The target is a gamma-glutamylcyclotransferase family protein from Seleniivibrio, with the sequence: MVDNYSRDHRLYFAYGADMLDKFIKTRCFAPEFVAAAKLTGFRLAFFGYSHIWDGAQETLVPDAKEEVWGAVYRMSSYDGQEMDAYQDVRLDGAGQYFHYPVVVTDAAGNEYYPLMYRKNILGVEMLASKPYMDIMIAGAAEKGLPENYIERLKSRNTRIPKYDVPLPTMPRRVECAGCDDLLKKIV

The starting design is a 66-residue minibinder, with the sequence: MRKIKIKELIRVVAKYYDEYGSKKNPNFKKAYEKIAEELGIDVDDVIALISGRYQLLENGEVLRIR

This is the structural model for those sequences.
């Protein structure tokens, strides 16, 4: 028996804006990038209006013929709890996002068993705003995702926000009203 | 908790999330109950495992840690 996994670490598969280091570091103290990796059987989709971004945010939906790329991070237990609060993950499964365990594979064929966040309450499918999509594209490039996947991200339609949206480096922990709601609802 | 393989966990979670979750009217409470029943563990164990609160052993088994 090899007990070589840290008791205080979790693997996180980020397929969205968290692929950009300066974005995830607004919420996580020390995320460690492990690998760029592929998840089969899902497609990237945008649902639910965010007033912060004046556009939809990402989720994955099952689609047997599709695949997505993302970044595998190793996070401390503390950073995982902060991320769960940000995503409004609730123990009863009624939060905005839920944990979903997956297997992902890097280009060398190594398998990882991270969790990812999937939107529980989808809302309306709509466009991401251009500044938000630019964060995702920058993260995908930073993590060395395949060029054809990055071009597909760039080709997606976006909306222009009607007001100023945060910079990717803006510390959003102080903006997280949902964090308060999540804490009030954790039993 | 009985011993569970990580790939077994992933397969069973996907099965019941496809049936009960990620839809217009999701029922994750029911999904958790069905996962627990098929895996032969408690719902509390299901929640811990899908939240990543486990160690992955060399033989592919998960050991709950919180």

The site is formed by strands and adjoining loops of the target. The binder's first helix lays Ile6, Ile10, Val13 and Tyr17 across target Tyr113, Val103, Val102, Pro101, Tyr100 and Phe98, while binder Lys7 forms a salt bridge with target Glu111. All structures and binding outcomes described here are computed rather than measured. Each variant is built on and compared with the best design so far, called the baseline.

The first variant combines V13I and F28Y. Binder Val13 rests on target Tyr100 and Pro101, and Phe28, in the second helix, lies against target Gly93, Phe98 and Asn120. Predicted affinity sinks far below the baseline, and both mutations are dropped. No reliable binding arrangement emerges. The added methyl or hydroxyl group may crowd a close fit, but their effects cannot be separated.

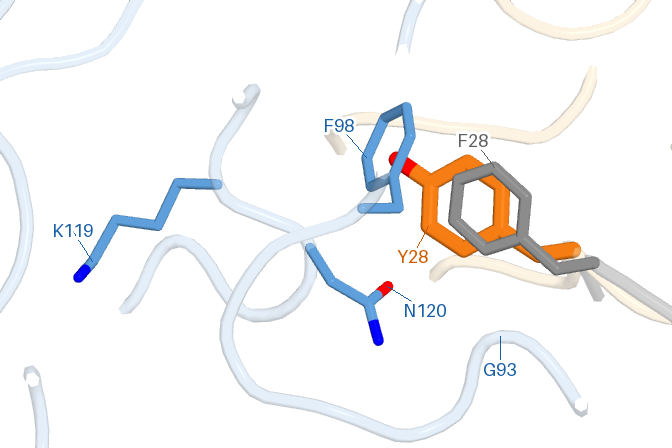
F28Y near target Gly93, Phe98 and Asn120, with the old side chain gray, the new one orange and target residues blue. The close-ups each come from a single predicted structure, whose polar contacts are dashed; the text counts only contacts that most of the models share.

L56I alters a leucine in the binder's first strand that contacts target Tyr113. The predicted outcome is a loss of engagement, so leucine stays. Isoleucine still meets Tyr113, and hydrogen bonds appear from binder Tyr32 to the backbone of target Leu91 and from the backbone of binder Ile50 to target His99. These contacts do not explain the loss.

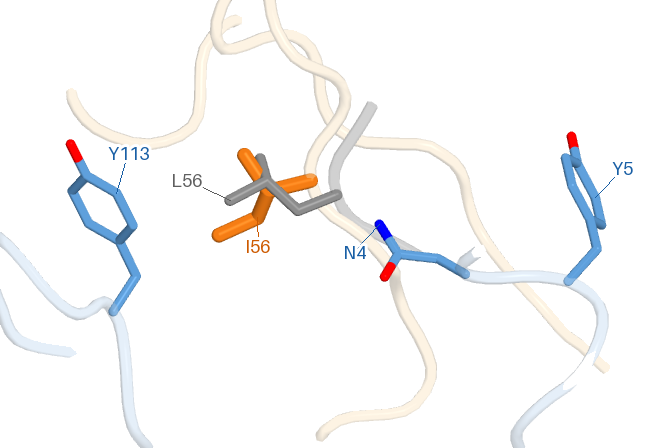
L56I beside target Asn4, Tyr5 and Tyr113.

F28H replaces the binder phenyl ring that sits against target Gly93, Phe98 and Asn120. Modelled engagement intensifies, and this variant becomes the baseline. His28 preserves that packing and adds hydrogen bonds to Asn120 and the Gly93 backbone. A compact ring with its own polar atoms probably suits a spot where an aromatic side chain adjoins polar loop groups.

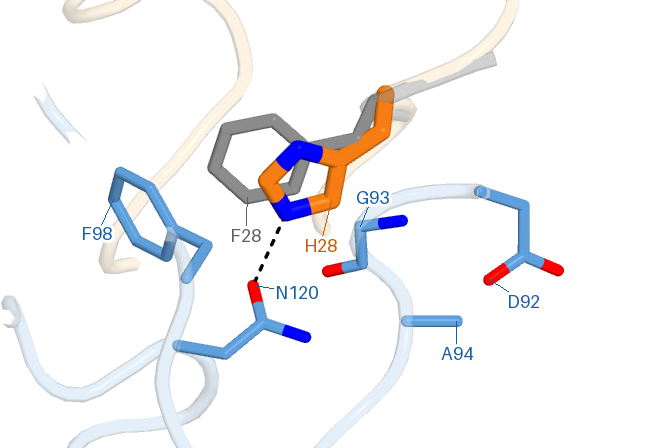
F28H among target Asp92, Gly93, Phe98 and Asn120.

I65M changes a binder loop residue that only grazes target Arg7. Carrying it, the binder is predicted to interact more weakly, and the mutation is discarded. Met65 does lie more fully against Arg7, but ordering a flexible side chain may cost more than this contact returns.

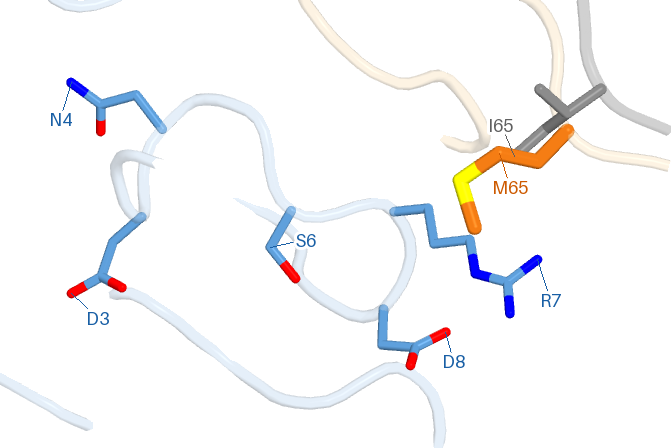
I65M near target Ser6, Arg7 and Asp8.

Y32F and Q55K are introduced together. Binder Tyr32, in the second helix, contacts target Asp92, and Gln55, in the first strand, contacts target Arg7. The variant is predicted to be a better binder, and both mutations enter the baseline. Phe32 remains against Asp92, while Lys55 just brushes target Tyr5. The contacts offer no clear reason for the gain, and neither mutation can be credited alone.

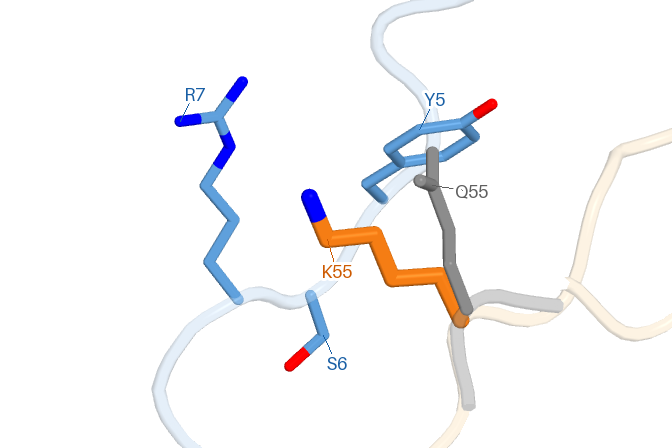
Q55K beside target Tyr5, Ser6 and Arg7.

N25F puts a large aromatic group in place of a binder loop asparagine that touches target Ile121. The swap is expected to leave a far weaker binder and is not retained. The binder adopts a different pose, in which Phe25 finds no lasting partner. The loop may be unable to accommodate the ring in its original arrangement.

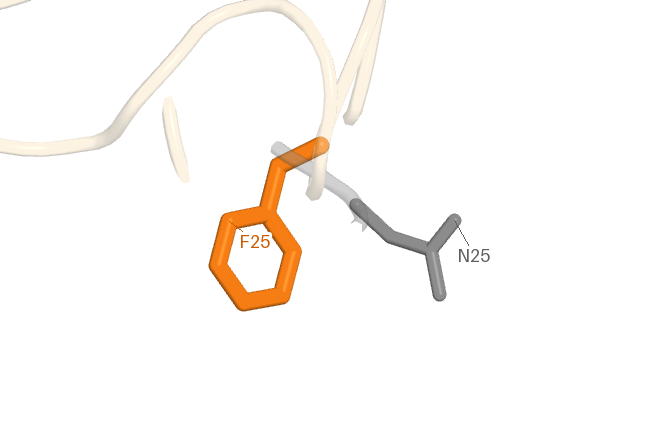
N25F, with the old binder laid onto the new pose and no target residue near enough to draw.

Y17V shortens a residue of the binder's first helix that lies on target Phe98 and Tyr100. Computed affinity falls below the baseline, which keeps Tyr17. Valine reaches the same target rings, and binder Phe32 picks up contact with target Gly93. A small branched side chain probably covers this aromatic patch less well than a ring does, and valine is also a poor helix former.

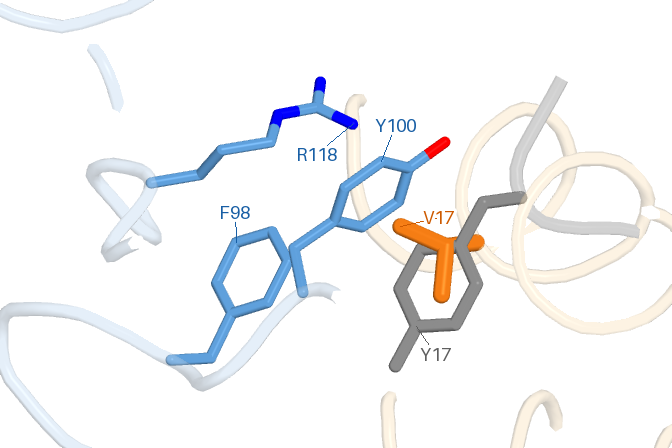
Y17V with target Phe98, Tyr100 and Arg118.

G21V and S22D change the end of the binder's first helix and the following loop, where neither Gly21 nor Ser22 holds a consistent target contact in the current baseline. The predicted outcome is an improvement, and both are carried forward. Val21 meets target Phe98, while Asp22 lies against target Pro62 and forms a salt bridge with target Arg118. Elsewhere, binder Pro26 gains contact with target Ile121, and binder Ser51 loses its hydrogen bond to target His99. Added nonpolar cover and charge pairing could both contribute.

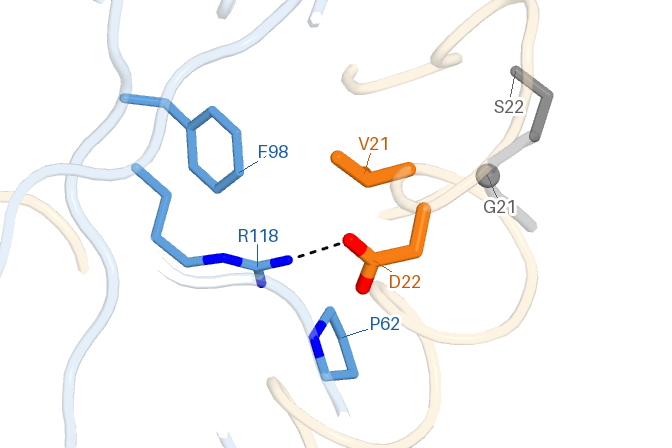
G21V and S22D near target Pro62, Phe98 and Arg118, with the old binder laid onto the new pose.

K55R and E58M affect a strand residue and a loop residue of the binder, neither now in regular contact with the target. Modelled engagement wanes, and the baseline stands. Arg55 only skims target Tyr5, and Met58 remains unengaged, so the contacts leave the decline unexplained.

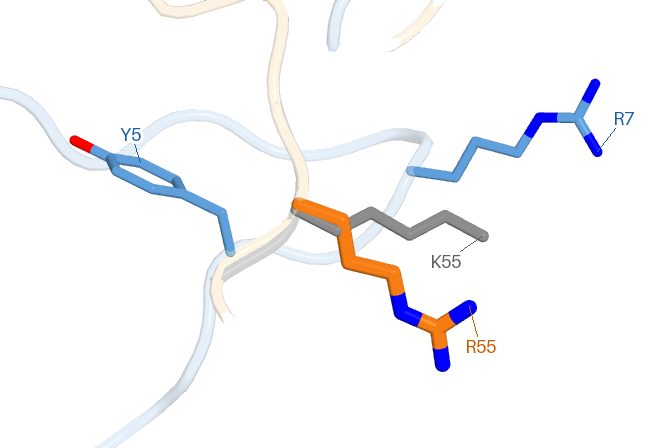
K55R beside target Tyr5 and Arg7.

L57E places a charge in the binder's first strand, where Leu57 lightly touches target Tyr5. With this mutation, the predicted interaction roughly matches the baseline, which is kept. Glu57 has no persistent partner, suggesting that the leucine's marginal contact contributes little.

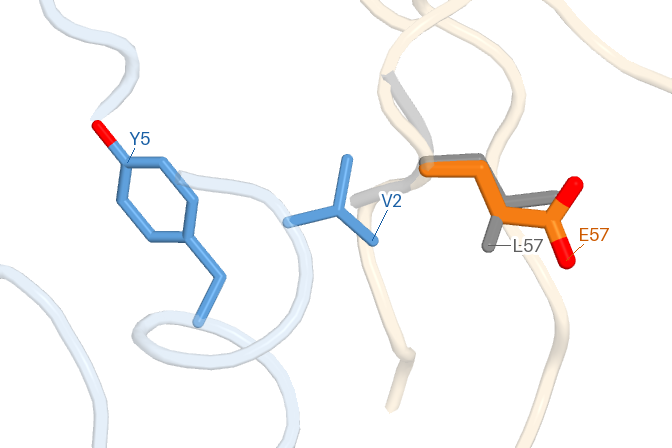
L57E near target Val2 and Tyr5.

Y17F and F32Y remove a hydroxyl from binder Tyr17, which lies on target Phe98 and Tyr100, and restore one to binder Phe32, which meets target Asp92. The change is predicted to be about neutral and is not adopted. Both rings keep their partners, and binder Ser51 regains its hydrogen bond to target His99. The rings seem to matter more than the hydroxyls, although opposing effects could cancel.

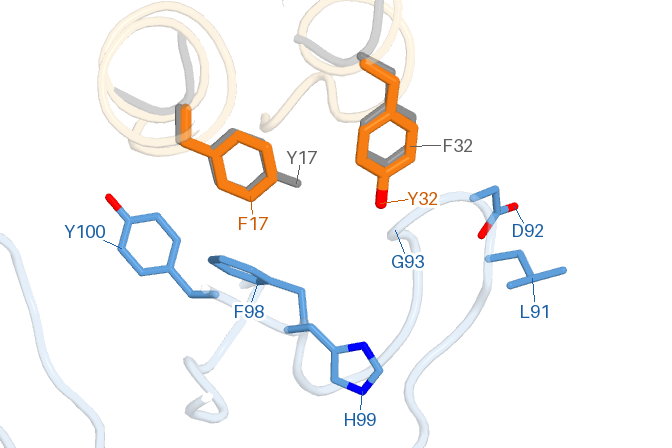
Y17F and F32Y with target Leu91, Asp92, Phe98 and Tyr100.

I10M is paired with I65D. Binder Ile10 sits among target Pro101, Val102, Val103 and Tyr113, whereas Ile65 now has no stable contact. These mutations are expected to weaken binding greatly, and neither is kept. Met10 loses Val103, and Asp65 comes close to the like charge of target Asp8. Binder Ile47 also leaves target Leu91, although the Ser51 hydrogen bond to target His99 returns. Poorer hydrophobic fit, charge repulsion or both may be responsible.

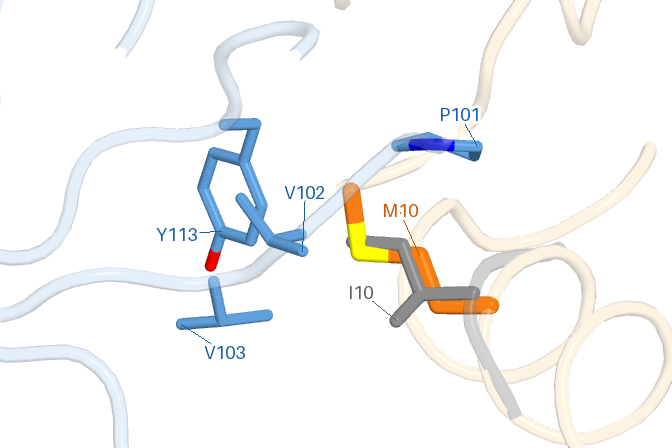
I10M among target Pro101, Val102, Val103 and Tyr113.

H28L and E58K replace the binder histidine that hydrogen-bonds to target Gly93 and Asn120, along with the unengaged binder Glu58. Predicted affinity drops below the baseline, and the pair is set aside. Leu28 still touches target Gly93 and Phe98 but cannot supply the hydrogen bonds, and Lys58 finds no partner. Binder Ile10, Pro26 and Phe32 lose target Tyr113, Ile121 and Asp92, respectively, while Ser51 regains its bond to target His99. Given the F28H result, the missing polar ring is a plausible cause, though the charge reversal may contribute.

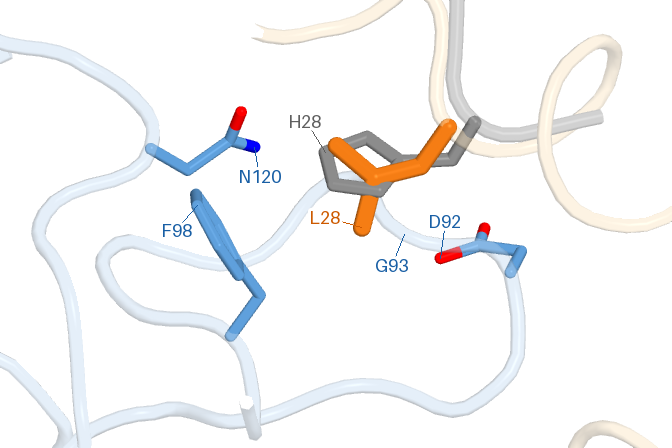
H28L with target Asp92, Gly93, Phe98 and Asn120.

L57H introduces a polar ring where binder Leu57 grazes target Tyr5. The computed outcome is essentially no change, and leucine remains. Like glutamate before it, His57 makes no sustained contact, consistent with a tolerant position at the edge of the interface.

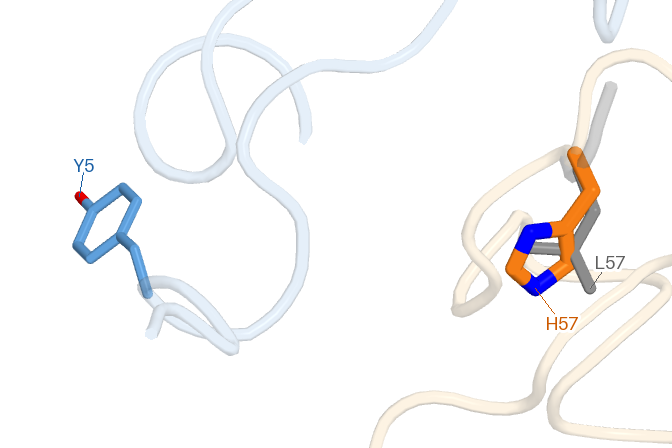
L57H beside target Tyr5.

Y17V and F32M replace the binder rings that rest on target Phe98 and Tyr100 and on target Asp92, respectively. Predicted engagement wanes sharply, and the baseline is retained. Val17 keeps its partners, but Met32 only brushes target Leu91 and Asp92. The pose shifts, with binder Ile10 losing target Val103 and Tyr113, and binder Asp22 losing target Pro62. Because the loss exceeds that of Y17V alone, the ring at position 32 probably helps seat the binder, at least when position 17 is small.

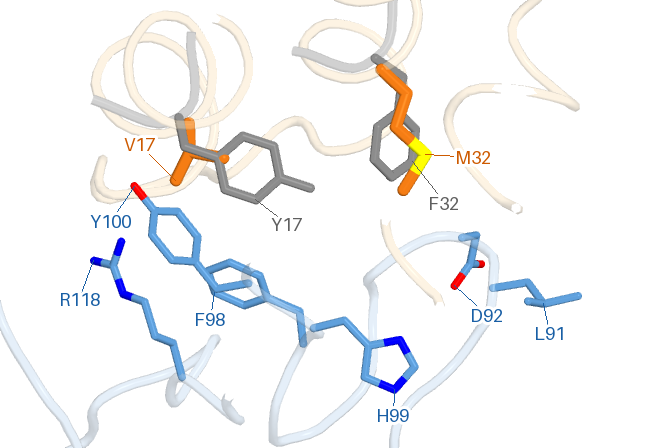
Y17V and F32M with target Leu91, Asp92, Phe98 and Tyr100.

The best design overall carries G21V, S22D, F28H, Y32F and Q55K. It has a confidently modelled interface and is predicted to bind far better than the starting design. Its sequence is: MRKIKIKELIRVVAKYYDEYVDKKNPNHKKAFEKIAEELGIDVDDVIALISGRYKLLENGEVLRIR

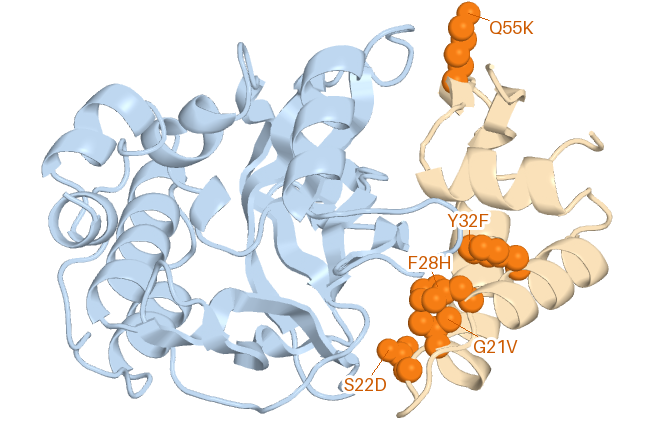
The final complex, with the target pale blue, the binder pale orange and side chains that differ from the start as orange spheres.

Against this target, the predictions favor a largely nonpolar face on the binder's first helix. Ile6, Ile10 and Val13 cover the surface from target Tyr100 to Val103 and Tyr113, supported by binder Leu56 and by the salt bridge from Lys7 to target Glu111. An aromatic ring is preferred at binder position 17, against target Phe98 and Tyr100, and apparently at position 32, against target Asp92. The best isolated gain comes from histidine at position 28, which combines packing with hydrogen bonds to target Gly93 and Asn120. Binder Val21 and Asp22 are favored as a pair, offering a nonpolar group to target Phe98 and a negative charge to target Arg118. Position 57 tolerates both polar replacements tried.

The predictions disfavor valine at binder position 17, phenylalanine at 25, isoleucine at 56 and methionine at 65. Evidence from paired mutations, which is less certain, also argues against methionine at 10 or 32, isoleucine at 13, tyrosine or leucine at 28, K55R together with E58M, and an acidic side chain at 65 near target Asp8.